# Reading a nanobody interface on a putative pre-16S rRNA nuclease

The starting design is a 116-residue nanobody that sits against a largely helical surface of its target, a putative pre-16S rRNA nuclease from unclassified Caldilineaceae. Every structure and every effect on binding described here is computed, not measured.

Target sequence: MAGYRGYGQLMTPELKPRLMAVDVGLTKIGIAVNDSLWLGATPLEVLTRTSRKADFAHLCRLLDRYEVASVICGLPVSDHGDGETDRTAYIREWARRWMQAQRHWLEQARPVIFWDERWTTAAAKIAQREAGCRGPEDAVAAALILEAYMRARERSDPRGWGRIDP

Starting design: EVKLVESGGGLVQPGGSLRLSCAASGSTVRLYTMGWYRQTPGKQRDLVADINRNGAAAYGDSVKGRFTISRDNTKNTVYLQMNSLKPEDTAVYYCYGDDENFDDYWGQGTQVTVSS

This is the structural model for those sequences.
């Protein structure tokens, strides 16, 4: 969470990097963003996938439009084995390709951080029941992934399931 | 130049099977994602299945369990095994791939018709 610096040095809140979370499905991608004060995550939209080029170009435009510093990519890890599945492998390769697209189209590519979405899936269902879900389910799920990541990072370095750096 | 050439379409009765093939030919351009889309008149192309270079695949909900995508990277070829076909699977099926420069390549399409 962004905070105020001590008296006498800075009078403005300390700004944090803005984040975007993605919940990648085969036909749809849920998207959420936060703010530079980390006050909360907001469901942004659901992208209906058409092709790698079109999808990646759209996502890259969102990175610039919202001045996103890092992407949080949900990873549906398994409770068994090392947690990796055909679905996690698919999402990891999708993200690797998107990193290449970012390097191709953007002046500054953004890192992609994988985050275990098992806890956020359970939390998303509870939040939808208790708060009255606003917006498409996939975008709400992305917002909850982002909320969980923000809380984990504020307590310590987030321990995720890897990352892809520029 | 990469060219994608589909084969294996045709007319089949409900419950039947077809195997679609798509060969990528041309330069030595490496294809990362290959896959299959389908389109009925008046609608946008829907992703049926795709497969990454490492073999990780995903399927649309309406075909999961009935269709299997696979690829042979040495032949630059992708396959779609379509079992338990239904009339709603009737469509033009398009092969798709992208390369290192994110250029999209589309085949010309092959008709699959499921009808008694």
């Amino acid at each position: 969470m962004a905070g105020y610096r001590g008296y006498g040095q800075l009078m403005t809140p300390e700004l944090k990097p803005r984040l975007m979370a993605v919940d990648v499905g085969l036909t749809k991608i849920g998207i959420a963003v936060n703010d530079s004060l980390w006050l909360g995550a907001t469901p942004l939209e659901v992208l209906t996938r058409t092709s790698r080029k079109a999808d990646f170009a759209h996502l890259c435009r969102l990175l610039d439009r919202y001045e996103v510093a890092s992407v949080i990519c949900g990873l549906p890890v398994s409770d068994h084995g090392d947690g990796e599945t055909d679905r996690t492998a698919y999402i990891r390769e999708w993200a690797r390709r998107w990193m290449q697209a970012q390097r191709h189209w953007l002046e500054q590519a953004r890192p992609v951080i994988f985050w275990d979405e098992r806890w956020t899936t359970a939390a998303a269902k509870i939040a939808q029941r208790e708060a009255g879900c606003r917006g498409p389910e996939d975008a709400v799920a992305a917002a909850l992934i982002l909320e969980a990541y923000m809380r984990a990072r504020e307590r310590s370095d987030p321990r995720g399931w890897g990352r892809i750096d520029p | 130049e990469v060219k994608l050439v589909e084969s294996g379409g045709g007319l089949v009765q409900p419950g039947g099977s077809l195997r679609l093939s798509c060969a990528a030919s041309g330069s030595t351009v490496r294809l990362y994602t290959m896959g299959w889309y389908r389109q009925t008149p008046g609608k946008q192309r829907d992703l049926v299945a795709d497969i990454n270079r490492n073999g990780a695949a995903a399927y649309g909900d309406s075909v999961k369990g009935r269709f299997t995508i696979s690829r042979d990277n040495t032949k630059n070829t992708v396959y779609l095994q379509m079992n338990s076909l239904k009339p709603e699977d009737t469509a033009v099926y398009y092969c798709y791939g992208d390369d290192e420069n994110f250029d999209d390549y589309w085949g010309q399409g092959t008709q699959v018709t499921v009808s008694s």

Residues are numbered sequentially along each chain, not by an antibody numbering scheme.

All three of the binder's complementarity-determining loops (CDRs) reach the target. In CDR3, F102 lies among target F56, R97, Q100, A101, H104 and W105, while D98 forms a salt bridge with target R97 and D104 hydrogen-bonds to target S51. In CDR1, Y32 rests on target R97.

In CDR2, D50 pairs with target R52 and hydrogen-bonds to target Y90, N52 lies against target E93, and A56 and A58 also meet target Y90. The framework contributes Y37 against target T50 and L47 against target L26.

Each trial edits the working design, meaning the best design so far, and is compared with it.

## CDR3, CDR2 and the target's aromatic residues

Trial 1 changes T to Q at position 33, A to V at position 56 and F to A at position 102. The model says these edits greatly weaken the interface. Beforehand, binder T33 only grazes target R52, binder A56 rests on target A89 and Y90, and binder F102 fills the site between target F56 and W105.

The variant cannot be placed reliably, so its contacts are unknown. Cutting a well-surrounded ring down to a methyl group is a plausible cause, but the three edits cannot be judged separately.

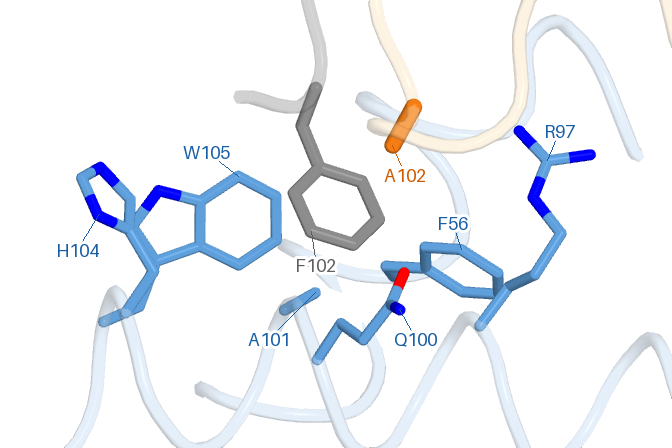
F to A at binder position 102 among target F56, R97, H104 and W105, with the old side chain gray, the new one orange and target residues blue. Throughout, dashed lines are the polar contacts of just the one model drawn; some don't hold up in repeat predictions, and the text doesn't count them.

Trial 2 builds a variant with A to T at position 57, and it is predicted to be the weaker binder. Binder A57 hardly meets target Y90, and the threonine variant has no dependable pose. The contacts do not explain this loss.

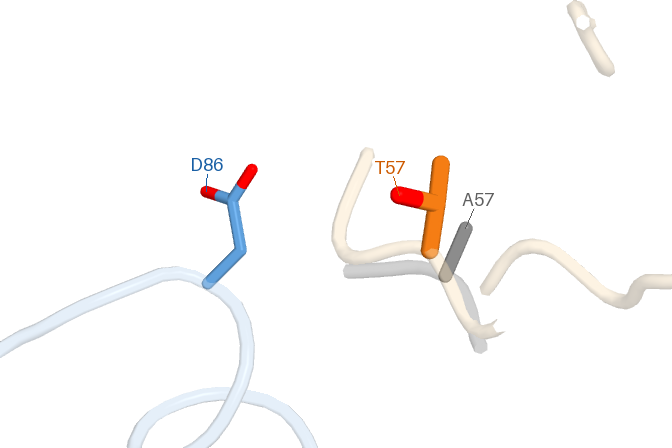
A to T at binder position 57, shown with target D86.

Trial 3 changes D to T at position 104, which the model estimates diminishes binding. Binder D104 hydrogen-bonds to target S51, whereas the threonine variant sits in a different pose, with T104 touching and hydrogen-bonding to target R96. Target S51 is followed by the basic R52 and K53, so a negative charge here may help hold the original orientation.

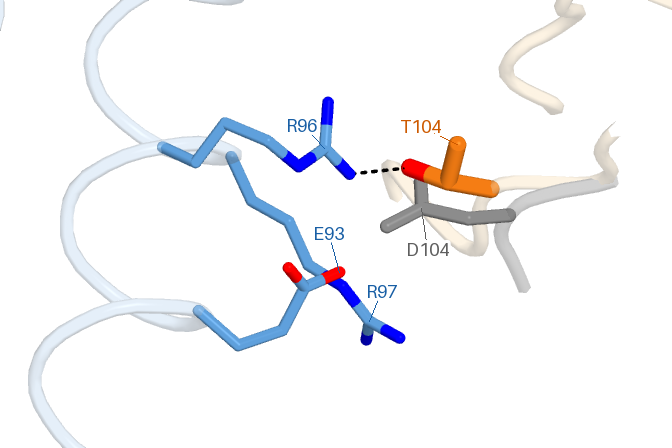
D to T at binder position 104 with target E93, R96 and R97, the old binder overlaid on the new pose.

Trial 4 changes D to Y at position 104, and the computed binding call is a large loss. No trustworthy pose emerges to show what replaces the hydrogen bond to target S51. Tyrosine removes the charge and adds a bulky ring, and both changes may matter.

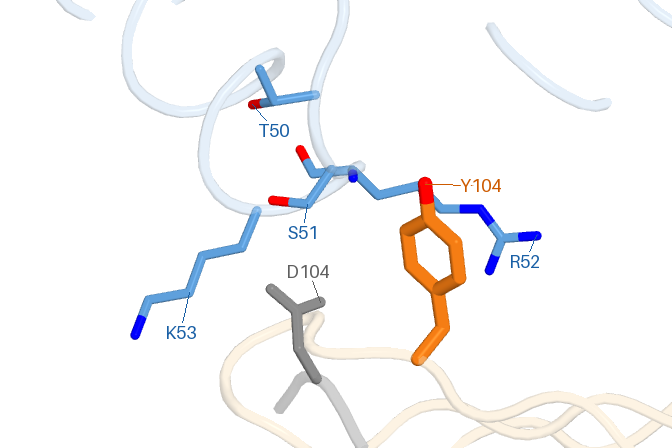
D to Y at binder position 104, beside target T50, S51, R52 and K53.

## Around target R97, Y90 and S51

Trial 5 changes Y to R at position 32. According to the model, this weakens the interface severely. Binder Y32 lies on target R97 and hydrogen-bonds to target Q100, while the arginine variant has no reliable placement. A likely reason is repulsion, since the edit puts a positive charge beside target R97.

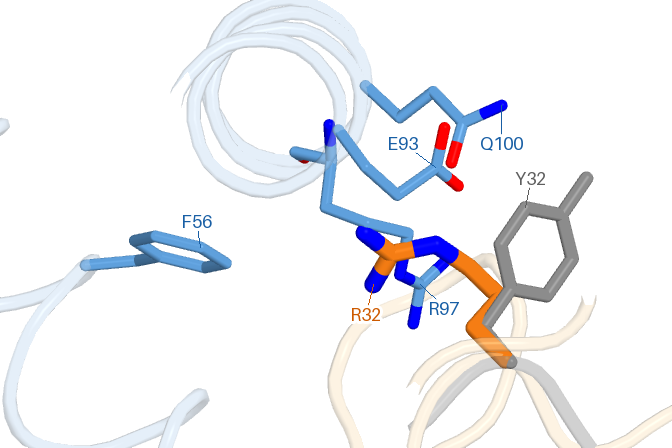
Y to R at binder position 32 with target F56, E93, R97 and Q100, the variant overlaid on the earlier pose.

Trial 6 makes a variant with A to S at position 58, predicted to be a much weaker binder. The methyl group of binder A58 sits against target Y90, and with serine the pose becomes uncertain. Serine adds only a hydroxyl, but burying one without a hydrogen-bond partner is costly, which may be the difficulty here.

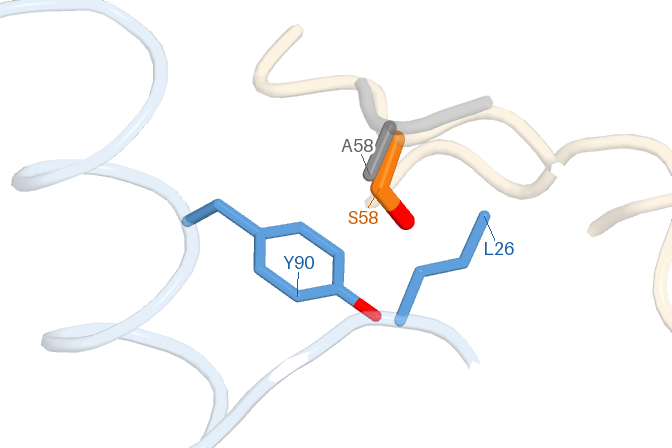
A to S at binder position 58 with target L26 and Y90, the variant overlaid on the earlier pose.

Trial 7 changes D to S at position 104, and the model estimates that binding falls. As with threonine, the pose shifts and the new side chain hydrogen-bonds to target R96 instead of S51. Serine is small, so bulk alone cannot account for the losses at this position. The missing negative charge is the more likely common cause.

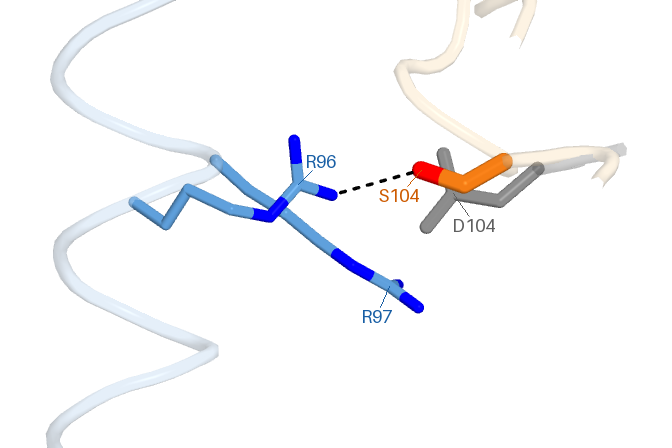
D to S at binder position 104 with target R96 and R97, the old binder overlaid on the new pose.

Trial 8 changes Y to D at position 32, and the predicted binding call is a gain. Binder D32 gives up the hydrogen bond to target Q100, but stays against target R97 and forms salt bridges with both it and target R96. There are apparent costs: the new charge is close to target E93, also negative, and binder Y37 and Y96 lose their packing against target T50 and S51, respectively.

Set beside the arginine result, this suggests that position 32 benefits from complementing the target's positive charge. D32 is carried forward in the working design.

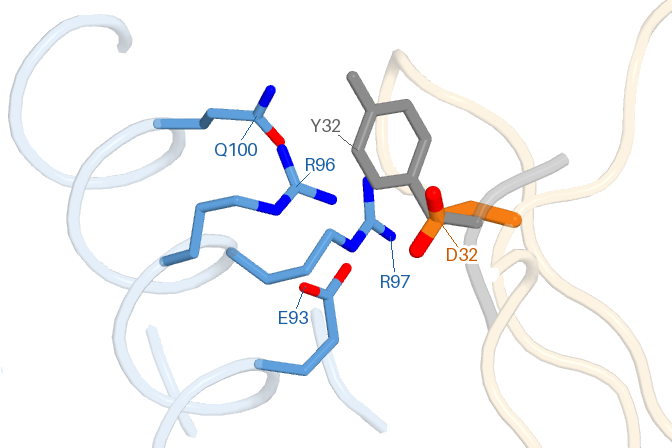
Y to D at binder position 32, with target E93, R96, R97 and Q100.

## Along the helical face from target A89 to W105

Trial 9 changes N to G at position 54, and the model says the interface weakens. In the working design, binder N54 lies against target E93 and hydrogen-bonds to it, while glycine makes no lasting contact. Elsewhere, binder L47 loses its packing with target L26 and binder D104 comes against target K53. Losing the amide's hydrogen bond probably contributes, and glycine may also loosen the loop.

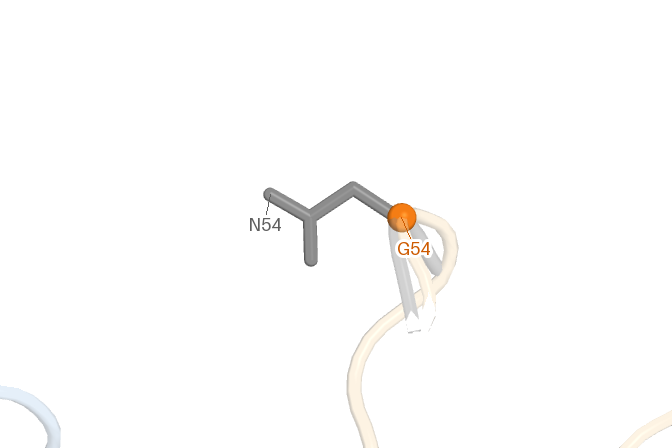
N to G at binder position 54, the old binder overlaid on the new pose, with no target residue near enough to draw.

Trial 10 builds a variant with F to Y at position 102, and it is expected to bind far more weakly. Binder F102 is surrounded here by target K53, F56, R97, Q100, A101 and W105, and the tyrosine variant cannot be positioned with confidence. The only difference is a hydroxyl at the ring's tip, suggesting that the site lacks either room or a polar partner for it.

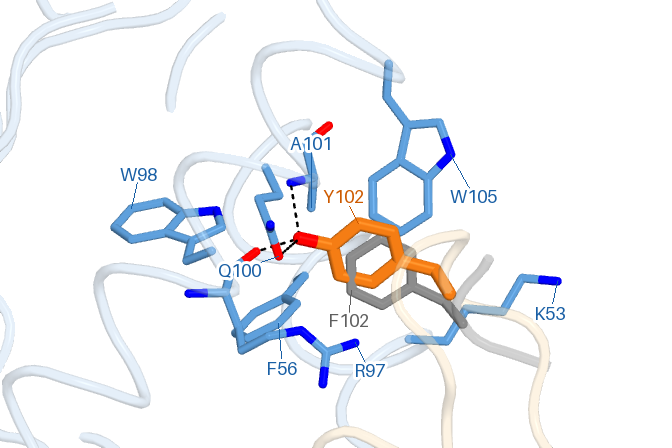
F to Y at binder position 102, among target residues including K53, F56, R97 and W105.

Trial 11 changes A to K at position 56, A to L at position 58 and Y to W at position 59. The computed call is a large loss of binding. Binder A56 and A58 rest on target A89 and Y90, respectively, and binder Y59 just brushes target L26. All three replacements are larger, so crowding is plausible, but there is no reliable pose to confirm it and no single edit can be blamed.

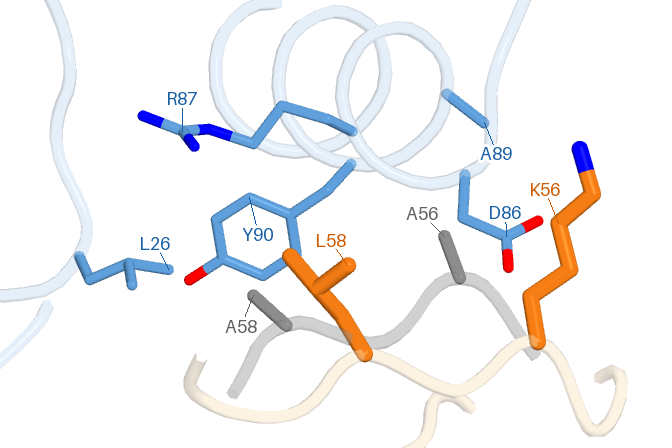
A to L at binder position 58 and A to K at position 56, with target L26, D86, R87, A89 and Y90.

Trial 12 changes N to F at position 52. The model says this greatly strengthens the interface. Binder N52 packs only against target E93, whereas the phenylalanine reaches target R52, Y90, E93, W94 and R97. Binder Y96 also regains its packing with target S51, and binder D32 is no longer close to the like charge of target E93.

The ring probably fills a space that asparagine leaves open. Charged neighbours need not rule out a hydrophobic residue, because arginine and glutamate have carbon-rich stems that can line a pocket alongside aromatic rings. F52 joins D32 in the working design.

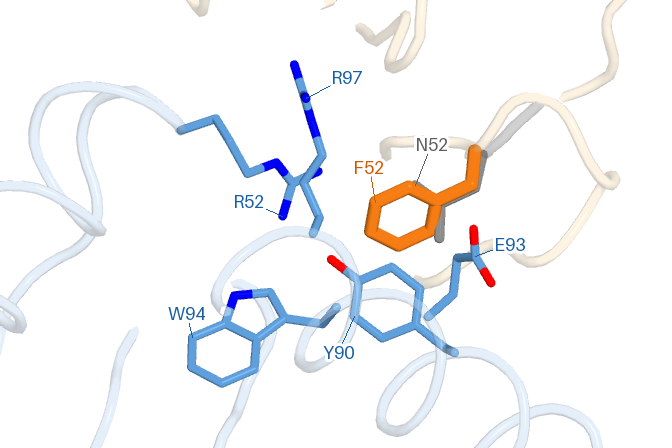
N to F at binder position 52, with target R52, Y90, E93, W94 and R97.

Trial 13 changes F to L at position 52, N to Q at position 54 and D to N at position 104. The model estimates a steep drop in binding. Beforehand, binder F52 makes its broad contact, binder N54 hydrogen-bonds to target E93 and binder D104 lies against target K53. Afterwards, the pose is too uncertain to read. Each edit looks conservative, yet together they remove a ring, lengthen a hydrogen-bonding side chain and erase a charge, any of which could matter.

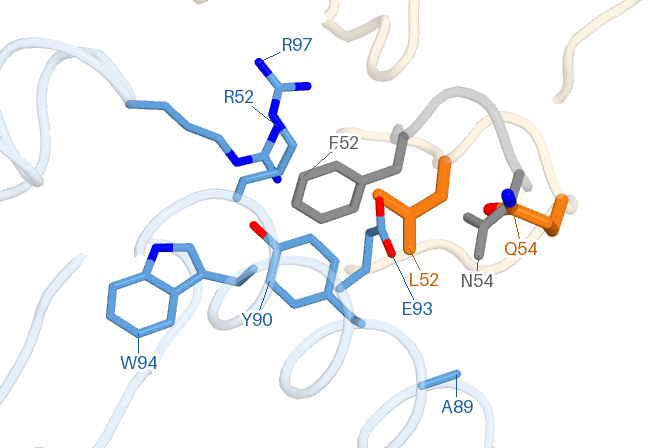
F to L at binder position 52 and N to Q at position 54, with target R52, Y90, E93, W94 and R97.

## Around target R52 and the rim of the interface

Trial 14 builds a variant with D to E at position 32, T to S at position 33 and A to G at position 58. It is predicted to be the stronger binder. Binder E32 stays against target R97, though without the salt bridge that D32 makes. Where binder T33 only skims target R52 and R97, S33 hydrogen-bonds to target R52, and binder D98 gains a salt bridge to that same arginine. Binder G58 gives up alanine's packing with target Y90, keeping only faint contact with it and target L26.

Better engagement of target R52 may outweigh the lost contacts, but no edit can be credited alone. All three enter the working design.

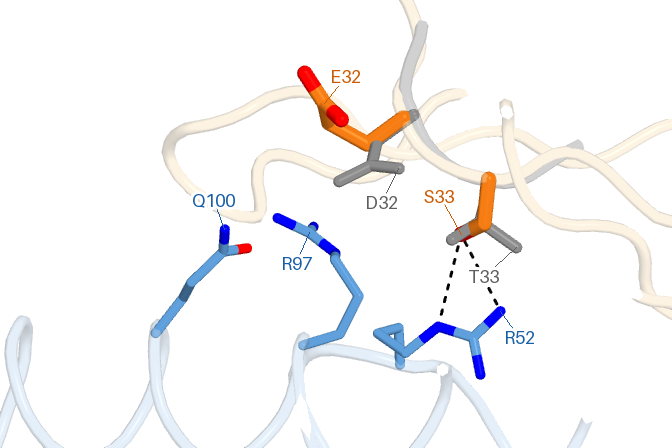
D to E at binder position 32 and T to S at position 33, with target R52, R97 and Q100.

Trial 15 changes T to N at position 28, V to I at position 29 and A to S at position 57. The predicted binding call is essentially no change. Binder positions 28 and 29 make no persistent target contact before or after, and position 57 grazes target D86 and Y90 either way. The edits appear to be peripheral, although threonine at 57 fares worse in trial 2. They are not kept.

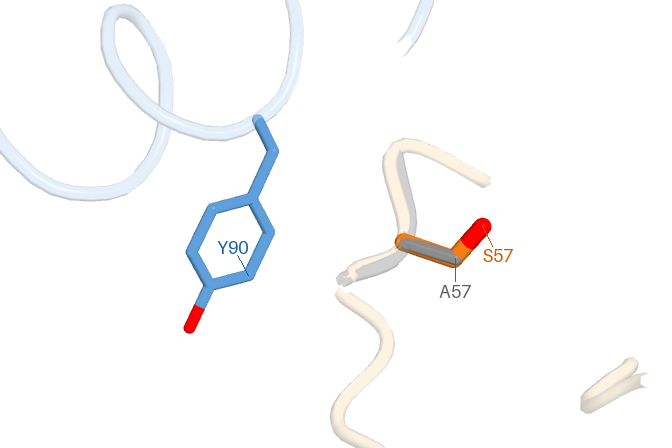
A to S at binder position 57, shown with target Y90.

Trial 16 changes D to E at position 104, and the model says the interface stays about as strong. Binder E104 keeps the hydrogen bond to target S51 and adds others to the backbone of target R52 and K53. In exchange, binder Y96 loses its packing with target S51 and its bond to the target R52 backbone, and binder D98 loses its packing with target R52.

These changes may cancel, and the result supports the inference that negative charge matters at position 104. The working design keeps D104.

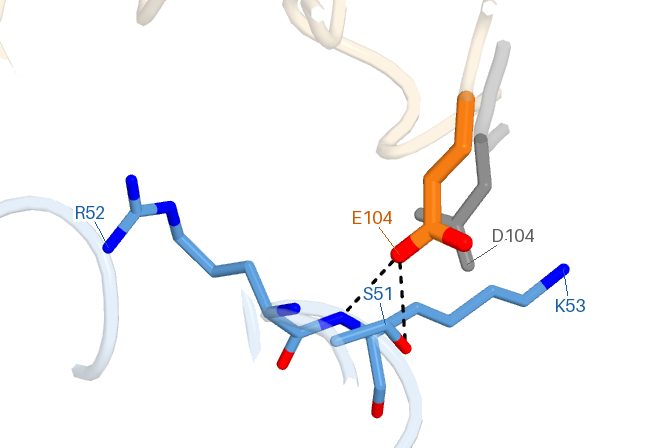
D to E at binder position 104, with target S51, R52 and K53.

## The whole interface

The best design overall comes from trial 14. It differs from the start by Y to E at position 32, T to S at position 33, N to F at position 52 and A to G at position 58. Its interface is modelled with confidence, and its predicted binding is far stronger than the starting design's.

Final design: EVKLVESGGGLVQPGGSLRLSCAASGSTVRLESMGWYRQTPGKQRDLVADIFRNGAAGYGDSVKGRFTISRDNTKNTVYLQMNSLKPEDTAVYYCYGDDENFDDYWGQGTQVTVSS

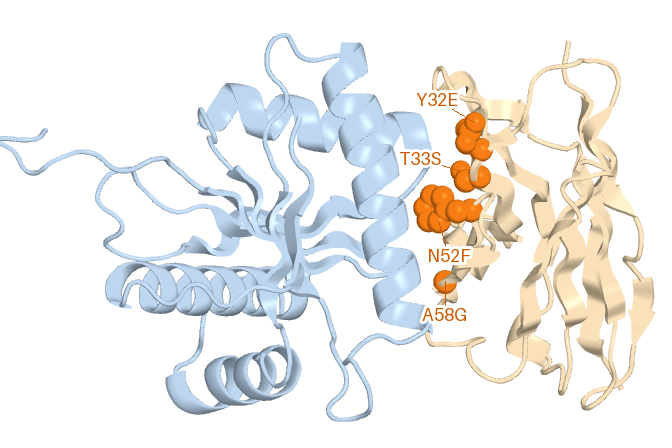
The final complex, with the target pale blue, the binder pale orange and side chains that differ from the start as orange spheres.

The predictions favor two phenylalanine anchors on the binder: position 52 against target Y90 and W94, and position 102 against target F56 and W105. Around them, they favor acidic side chains facing this arginine-rich surface, at position 32 beside target R97 and position 104 beside target S51. Binder N54 is worth keeping for its hydrogen bond to target E93, and S33 offers one to target R52, though it is tested only in combination.

Binder D50 and D98 complete the charged network, with D50 bridging to target R49 and R52 and D98 to target R52 and R97. Like binder Y37, L47, Y96 and D99, they are never edited, so the case for them rests on modelled contacts alone.

The predictions argue against a positive charge at binder position 32, a neutral residue at 104, tyrosine at 102, glycine at 54 and threonine at 57. At position 58, facing target Y90, they favor staying with alanine or glycine and avoiding a hydroxyl, and they give reason to be wary of added bulk along that stretch of CDR2.